# Reshaping a nanobody against a Bacteroidota AMP-binding enzyme domain

The nanobody covered a patch of helix, strand and loop on an AMP-binding enzyme C-terminal domain-containing protein from Bacteroidota. Hydrophobic side chains and an accessible strand edge lay among glutamates and lysines.

Target: MLDRISGLADSLIVNLEKKDGSDIMPLFVVIEDKAIFESISETIKQKLKEECSPRHVPDEIINVAEIPYTLSGKKMEVPVKKALMGLDVSKHMNRDASRNPHAMDVFVELAGKI

Starting nanobody: QVQLVESGGGLVQAGGSLRLSCAASRRTSSIEEMAWFRQAPGKEREFVAKIRRSGGATTYGDSVKGRFTISRDNAEYLVYLQMDSLKPEDTAVYYCAASLLPRTLNSARIFDYWGQGTQVTVSS

Structure prediction before any mutation:
């Protein structure tokens, strides 16, 4: 769906069921030039609204440096979700099982700020 | 640790103007967004304005749009809020805030660093 948006290098969407019962759906993006963050964010929202539905528009778009991947090339969606919820932070991710182990750090820091 | 220091608050008559300043006390290149919030007695903090470091994009709260202008100087860690056509409803403690990541939300809870606040009082 977000394929071929100019300047968008990577993305990860997560649906969070927070402890207070609320649901939120952040979209994390990797963009080549931070100066275009606002224009890319509007393009993403418009494409999702037009090509899918208003329900697919994320609640927030957040620019990060990179999306975490396993050595096998899969996005680490479940660990990111757990980090954002403040869960399993003490259950260390196997850093040797990640292509880019440091990419998880920002999601740990975002816990409580999503 | 980044400390944000606001200045420029005070007492002004309705229709007047004030300019607030916010300075970071330590060097950091990681701040991507700086913002102003305000809090009137008995109310929750309200988003006022935000400026992005990269690209310089600005966003305003509906209640101040057209009257307030956020800007920064070339030193990137100094941000101003020009407040024109002030109303008694603008009376509040004004807070400077900063975030490390570009984000589309403007709620107070997403900001990483906060100043102590400066009082603005608009008399009728």
């Amino acid at each position: 769906m977000l394929d071929r948006i100019s300047g968008l290098a990577d993305s990860l969407i997560v649906n969070l069921e927070k402890k207070d019962g609320s649901d939120i759906m952040p979209l994390f993006v990797v963009i080549e030039d931070k100066a275009i963050f606002e224009s890319i964010s509007e393009t993403i929202k418009q494409k999702l609204k037009e090509e899918c539905s208003p329900r697919h528009v994320p609640d927030e778009i957040i620019n990060v440096a990179e999306i975490p991947y396993t050595l096998s090339g899969k996005k680490m969606e479940v660990p990111v979700k757990k980090a954002l919820m403040g869960l399993d932070v003490s259950k260390h991710m196997n850093r040797d099982a990640s292509r880019n182990p440091h990419a998880m750090d920002v999601f740990v820091e975002l816990a409580g700020k999503i | 640790q980044v400390q944000l220091v606001e200045s420029g608050g005070g007492l002004v008559q309705a229709g007047g103007s004030l300019r607030l300043s916010c300075a970071a006390s330590r060097r950091t290149s990681s701040i991507e967004e700086m913002a102003w919030f305000r809090q009137a007695p008995g109310k929750e903090r309200e988003f006022v304005a935000k400026i992005r470091r990269s690209g310089g994009a600005t966003t305003y709260g509906d209640s101040v749009k057209g009257r307030f202008t956020i800007s920064r100087d070339n030193a990137e860690y100094l941000v101003y809020l020009q407040m024109d056509s002030l109303k008694p409803e603008d009376t509040a403690v004004y807070y400077c805030a900063a975030s490390l990541l570009p984000r589309t939300l403007n709620s107070a809870r997403i900001f990483d660093y906060w100043g102590q606040g400066t009082q603005v009082t608009v008399s009728s």

All structures and binding effects described here were calculated, not measured. Numbering is sequential along each chain rather than following an antibody scheme. Every mutation was in the binder, and each trial was built on and compared with the current lead, the best design up to that point.

## Trial 1: Position 107

The CDR3 mutation p.Ser107Arg was predicted to diminish binding. Neither serine nor arginine made lasting contact with the target, so the contacts did not explain the loss.

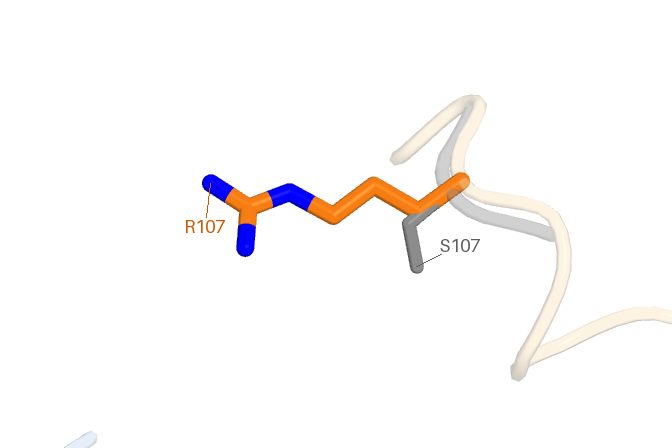
The p.Ser107Arg site, with the old side chain gray and the new orange; target residues are blue in these close-ups, but none was near enough to draw here. Only one of the repeated predictions is pictured each time, with dashes for its possible hydrogen bonds; the description keeps to bonds found in a majority of the models.

## Trial 2: Position 52

With p.Arg52Tyr in CDR2, predicted affinity increased. Arginine had rested against the target's helical Phe37 and Glu38, forming a salt bridge with Glu38 and a hydrogen bond to the Lys34 backbone. Tyrosine kept only the packing, which suggested that an aromatic ring beside Phe37 was worth more than those polar bonds. This variant became the current lead.

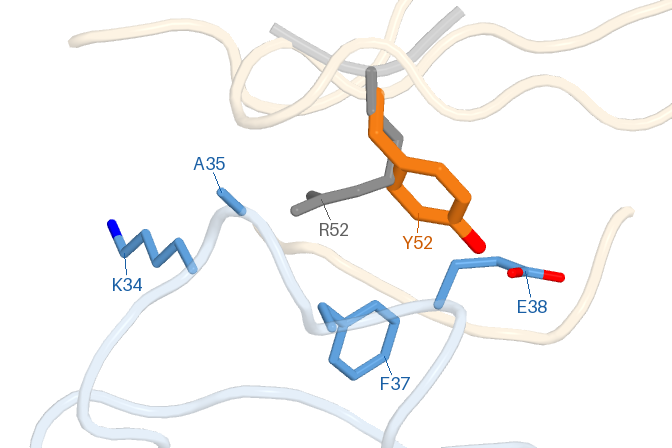
The p.Arg52Tyr mutation beside target Lys34, Ala35, Phe37 and Glu38.

## Trial 3: Positions 101 and 103

Together, p.Leu101Glu and p.Arg103Tyr were strongly disfavored by the calculation, and the binder could not be placed reliably. In CDR3, Leu101 had occupied the target's hydrophobic Ile62, Val106 and Leu110 patch, while Arg103 had paired with target Glu60. Burying a carboxylate was plausibly costly, although the two effects could not be separated.

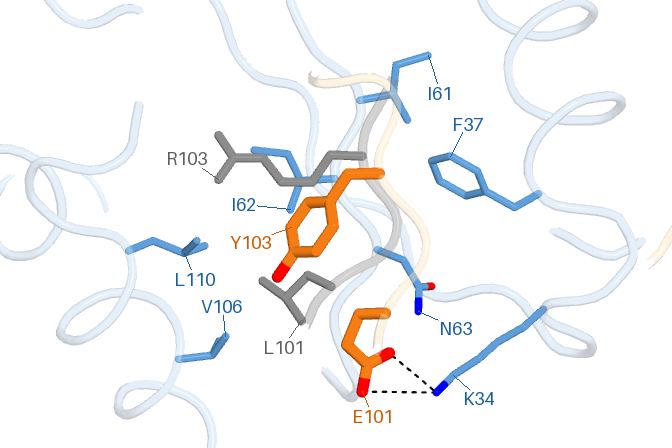
The p.Leu101Glu and p.Arg103Tyr mutations near target Phe37, Ile62, Val106 and Leu110.

## Trial 4: Positions 54 and 112

Combining p.Ser54Leu in CDR2 with p.Asp112Val in CDR3 was predicted to diminish binding. Leucine touched target Lys34 and Ala35 as serine had, and valine replaced a salt bridge to target Lys113 with simple packing. Target Lys34 also lost its packing with binder Glu32 and now lay near the like-charged binder Arg53. Any of these changes might have contributed.

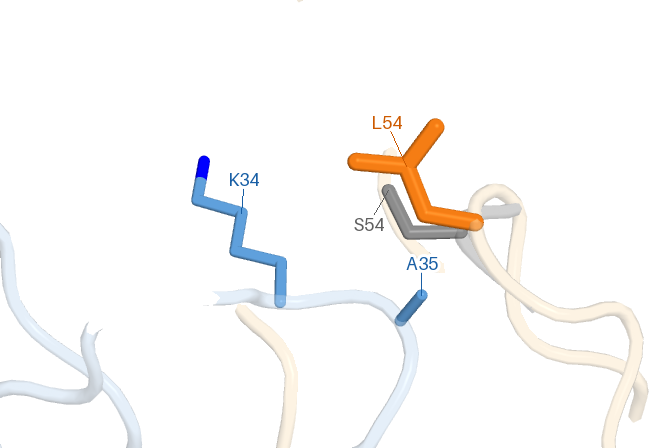
The p.Ser54Leu mutation beside target Lys34 and Ala35.

## Trial 5: Position 104

Predicted affinity decreased sharply with p.Thr104Val, which left the binding mode uncertain. In CDR3, Thr104 had leaned on target Phe37 and bonded to the backbone of target Ile61 through both its main chain and its side chain. Valine is almost the same shape but lacks the hydroxyl, pointing to that group as an anchor on the strand edge.

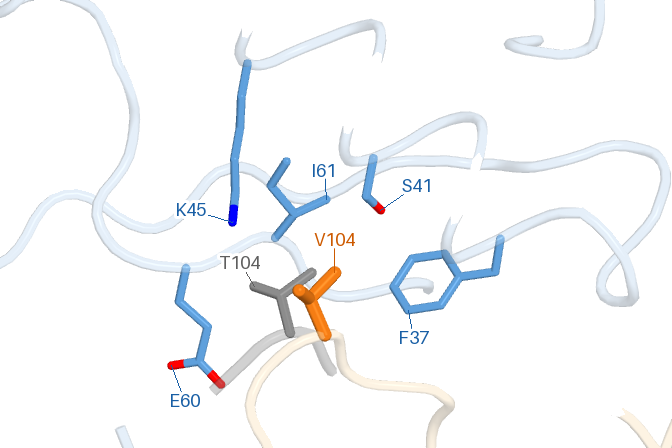
The p.Thr104Val mutation near target Phe37, Glu60 and Ile61.

## Trial 6: Positions 32 and 112

The calculation disfavored p.Glu32Gln in CDR1 together with p.Asp112Gln. The original acids had formed salt bridges with target Lys34 and Lys113, respectively. Gln32 only grazed its lysine, and Gln112 had no persistent partner. Lost charge pairing may have mattered, but not necessarily at both sites.

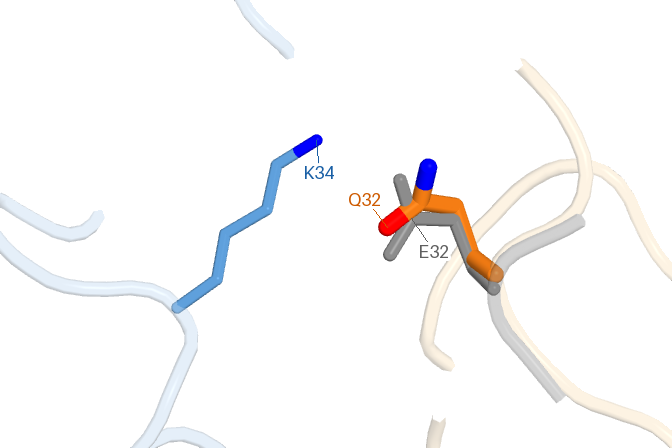
The p.Glu32Gln mutation beside target Lys34.

## Trial 7: Positions 54 and 55

The CDR2 pair p.Ser54Asp and p.Gly55Ala was predicted to diminish binding. Aspartate kept serine's contacts with target Lys34 and Ala35 without gaining a salt bridge, while alanine settled against Ala35, which glycine had only brushed. The contacts offered no clear reason for the decline.

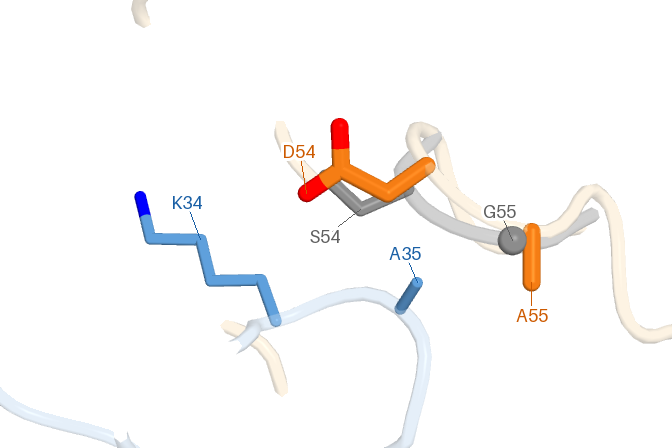
The p.Ser54Asp and p.Gly55Ala mutations beside target Lys34 and Ala35.

## Trial 8: Positions 101 and 104

With p.Leu101Glu and p.Thr104His, predicted affinity decreased steeply, and no dependable complex emerged. One mutation put charge where leucine had met the target's hydrophobic patch, and the other removed the hydroxyl that bonded to target Ile61. Either could have been enough.

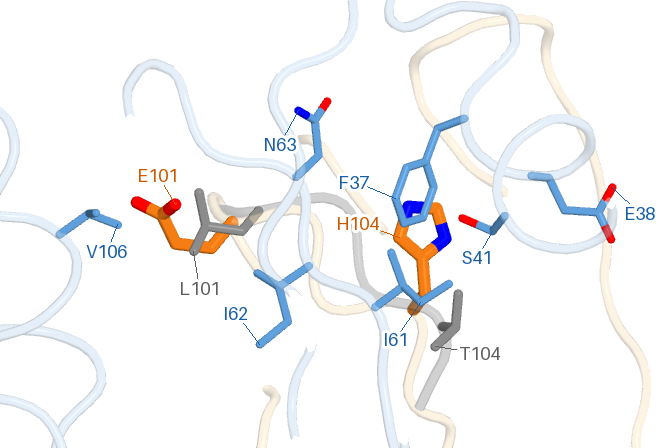
The p.Leu101Glu and p.Thr104His variant laid onto the earlier design's pose, near target Phe37, Ile61, Ile62 and Val106.

## Trial 9: Position 105

The CDR3 mutation p.Leu105Tyr was strongly disfavored by the calculation. Both side chains lay against target Glu60, so the contacts did not account for so large a loss. The longer, rigid ring may have fitted poorly beside the strand.

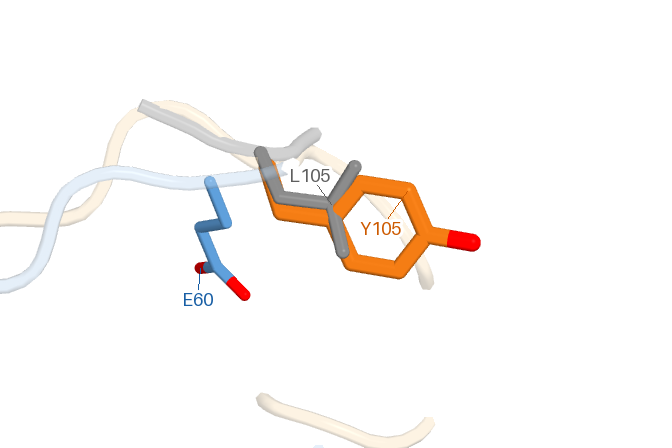
The p.Leu105Tyr mutation beside target Glu60.

## Trial 10: Position 101

Introducing p.Leu101Pro was predicted to diminish binding greatly, and the binder's position became uncertain. Proline is nonpolar, but probably could not match leucine's reach toward target Ile62, Val106 and Leu110. Its constrained backbone may also have distorted CDR3.

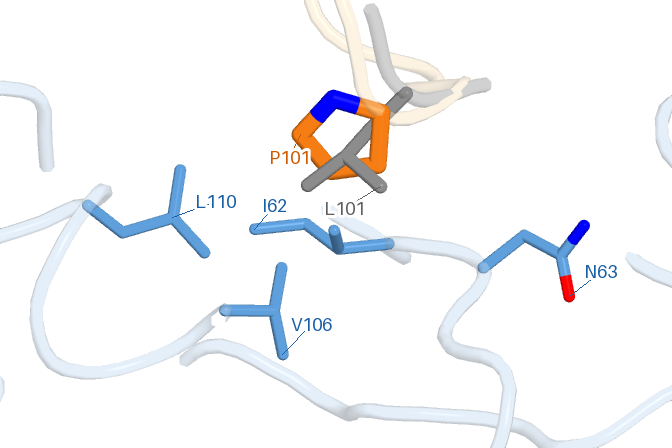
The p.Leu101Pro mutation near target Ile62, Asn63, Val106 and Leu110.

## Trial 11: Positions 54 and 102

The combination of p.Ser54Ala and p.Pro102Leu was predicted to boost binding. Ala54 retained serine's contacts with target Lys34 and Ala35. In CDR3, Leu102 kept proline's packing against target Phe37 and Asn63 and its main-chain bond to Asn63, and also reached Lys34, although binder Leu101 lost touch with target Ile62. Extra nonpolar contact was a plausible benefit, but neither mutation was tested alone. Both entered the current lead.

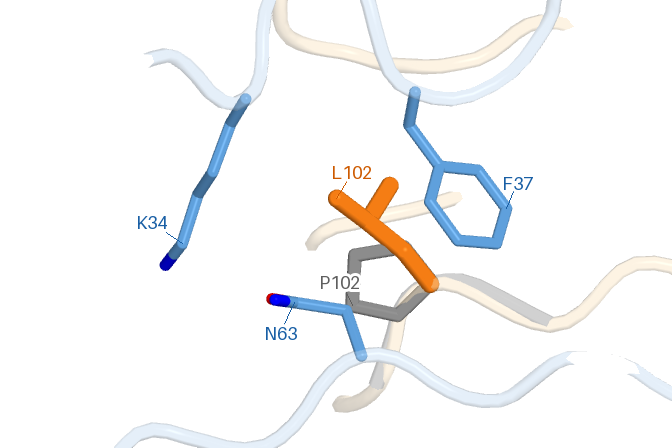
The p.Pro102Leu mutation among target Lys34, Phe37 and Asn63.

## Trial 12: Position 102

Predicted affinity decreased with p.Leu102Ile. Isoleucine preserved the main-chain bond to target Asn63 and the contacts with Lys34 and Phe37, but no longer packed against Asn63. Binder Arg103 also lost its packing with target Glu60. Branching closer to the backbone seemed to fit this site less well.

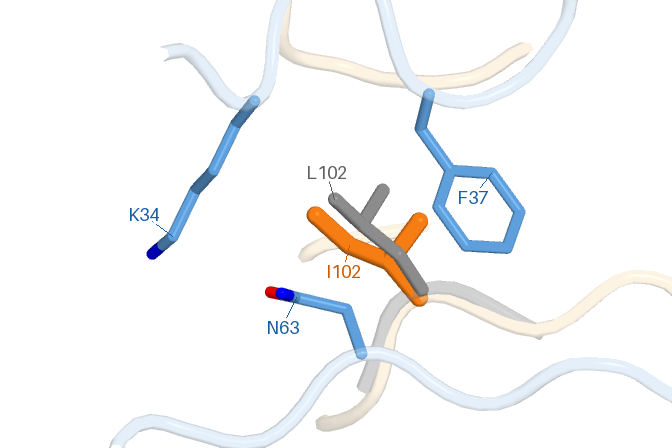
The p.Leu102Ile mutation among target Lys34, Phe37 and Asn63.

## Trial 13: Position 112

The mutation p.Asp112Glu left predicted affinity essentially unchanged and was not kept. Glutamate retained the charge but not the salt bridge to target Lys113, suggesting that this particular bond was dispensable.

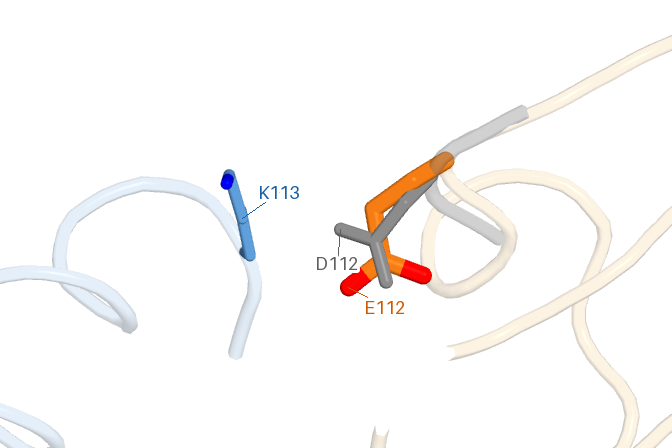
The p.Asp112Glu mutation near target Lys113.

## Trial 14: Position 101

The calculation neither favored nor disfavored p.Leu101Phe. The ring kept leucine's contacts with target Val106 and Leu110 and added Glu109, while binder Arg103 lost its packing against target Glu60. The patch apparently accepted more bulk without rewarding it, and leucine stayed.

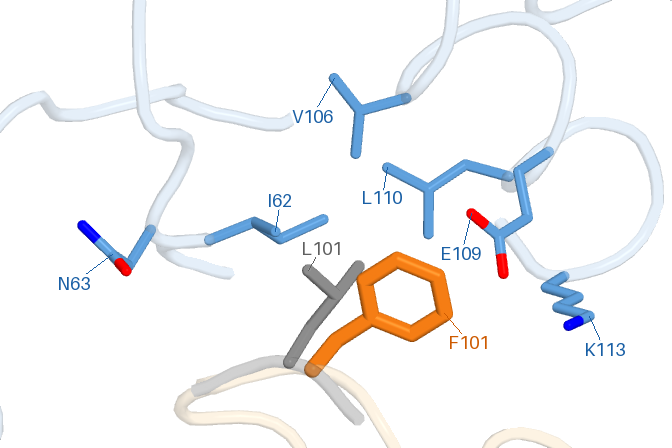
The p.Leu101Phe mutation near target Ile62, Val106, Glu109 and Leu110.

## Trial 15: Position 101

With p.Leu101Met, predicted binding was about the same, and the current lead stood. Methionine covered target Val106 and Leu110 just as leucine did. Sufficient hydrophobic reach seemed to matter here more than exact shape.

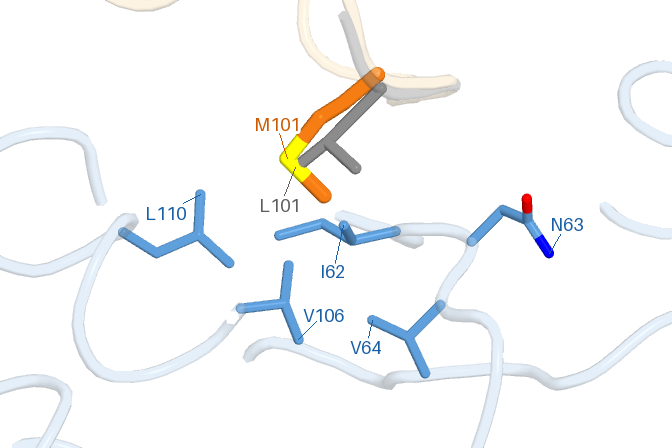
The p.Leu101Met mutation near target Ile62, Val106 and Leu110.

## Trial 16: Positions 54 and 104

Pairing p.Ala54Gly with p.Thr104Lys was predicted to diminish binding severely. Glycine gave up alanine's contacts with target Lys34 and Ala35. Lysine kept the main-chain bond to target Ile61 and formed salt bridges with Glu38 and Glu42, but lost threonine's side-chain bond and its contact with Phe37. At target Glu38, binder Tyr52 gained a hydrogen bond and binder Ala57 lost contact. The new polar bonds apparently could not offset the combined losses.

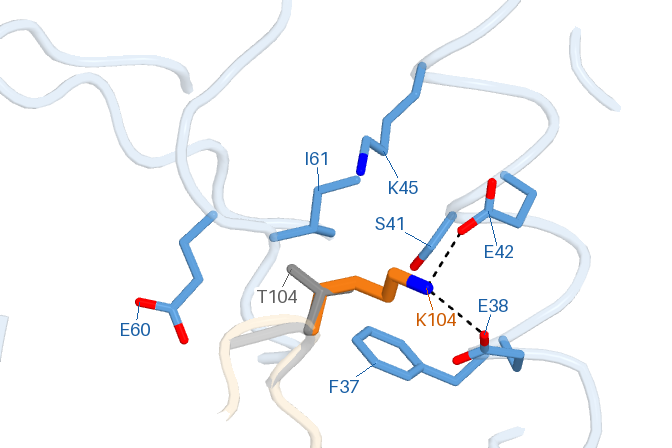
The p.Thr104Lys mutation near target Phe37, Glu38, Glu42 and Ile61.

## Trial 17: Positions 32 and 104

The calculation strongly disfavored p.Glu32Ile with p.Thr104Tyr and gave no trustworthy placement. Isoleucine could not reproduce the salt bridge to target Lys34, and tyrosine's distant hydroxyl was unlikely to replace threonine's at target Ile61. The result matched the other substitutions of Thr104, though position 32 may have contributed.

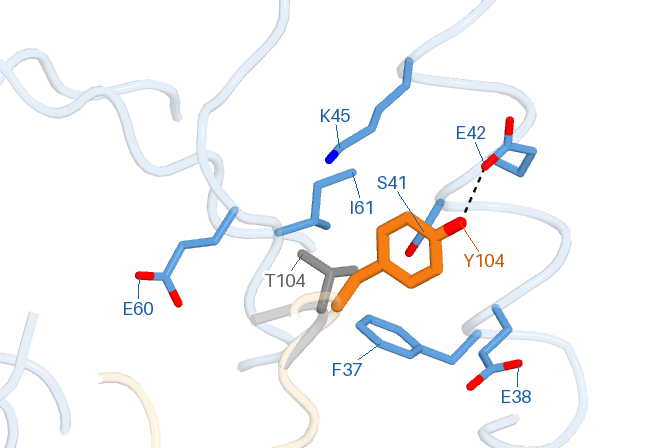
The p.Thr104Tyr mutation near target Phe37, Glu38, Ser41 and Ile61.

## Trial 18: Position 103

Predicted affinity increased with p.Arg103Ser, which joined the current lead. Serine kept contact with target Ile62 but surrendered arginine's packing and salt bridge with Glu60 and its hydrogen bond to the Lys113 backbone. Its neighbors adjusted: binder Leu101 and Leu105 now met target Ile62, and binder Thr104 hydrogen-bonded to Glu60, while Leu101 left target Val106 and Thr104 lost its packing, but not its bonds, with Ile61. The smaller residue probably let CDR3 settle better along the strand.

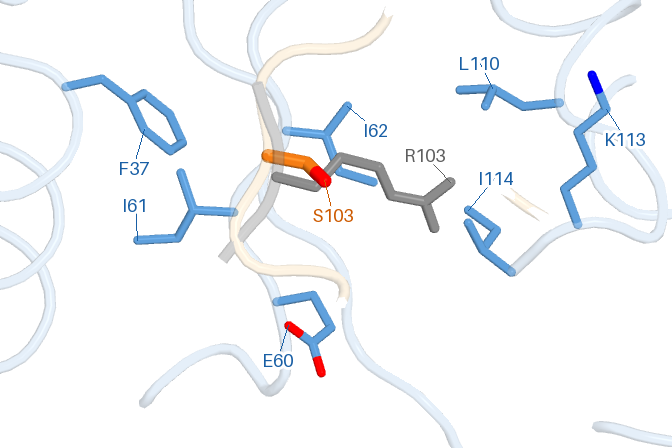
The p.Arg103Ser mutation near target Glu60, Ile62, Lys113 and Ile114.

## Trial 19: Positions 102 and 105

Together, p.Leu102Phe and p.Leu105Ser were predicted to diminish binding greatly. Phenylalanine retained leucine's contacts with target Lys34, Phe37 and Asn63. Ser105 stayed against target Glu60 and added a hydrogen bond involving the backbone, but lost leucine's contacts with Ile62 and Ile114. That lost hydrophobic cover was a likely cause, although a poor fit of the ring could not be excluded.

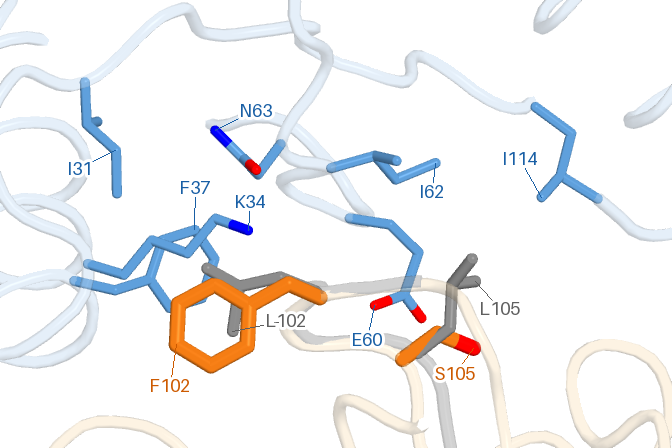
The p.Leu102Phe and p.Leu105Ser mutations near target Phe37, Glu60, Ile62, Asn63 and Ile114.

## The best design

The variant from trial 18 was the best overall, carrying p.Arg52Tyr, p.Ser54Ala, p.Pro102Leu and p.Arg103Ser. The calculation favored it far above the starting nanobody and modelled its interface with confidence.

Final nanobody: QVQLVESGGGLVQAGGSLRLSCAASRRTSSIEEMAWFRQAPGKEREFVAKIYRAGGATTYGDSVKGRFTISRDNAEYLVYLQMDSLKPEDTAVYYCAASLLLSTLNSARIFDYWGQGTQVTVSS

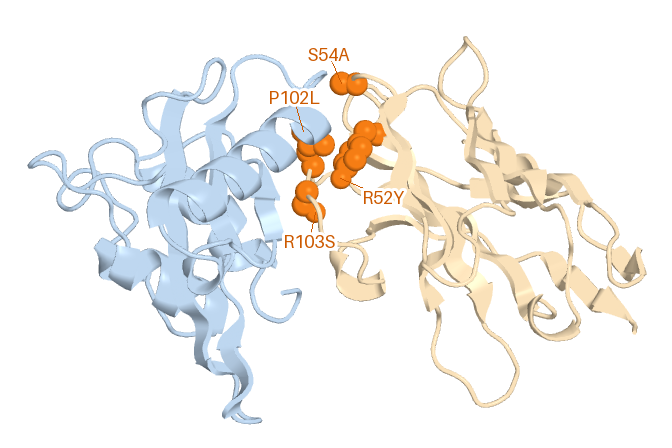
The whole final complex, with the target pale blue, the binder pale orange and side chains that differ from the start as orange spheres.

## What this target wants from a binder

The predictions favored a CDR3 laid along the target's Glu60 to Asn63 strand, held by main-chain bonds from binder positions 102 and 104. Threonine at 104 appeared essential, probably for its short reach to the Ile61 backbone. Around it, they favored a sizeable hydrophobe at 101 (leucine, methionine or phenylalanine), leucine rather than isoleucine at 102, a small serine at 103, and leucine at 105 over target Ile62 and Ile114.

In CDR2, the calculations preferred tyrosine at 52 against target Phe37 and Glu38. Alanine at 54 and glutamate at 32, both beside target Lys34, were retained, but were only ever tested alongside other changes.

The predictions argued against replacing Thr104, against proline and probably glutamate at 101, and against tyrosine and possibly serine at 105. Salt bridges were a poor guide: replacing Arg52 and Arg103 removed them yet raised predicted affinity, so close fit and backbone hydrogen bonds appeared to matter more on this surface.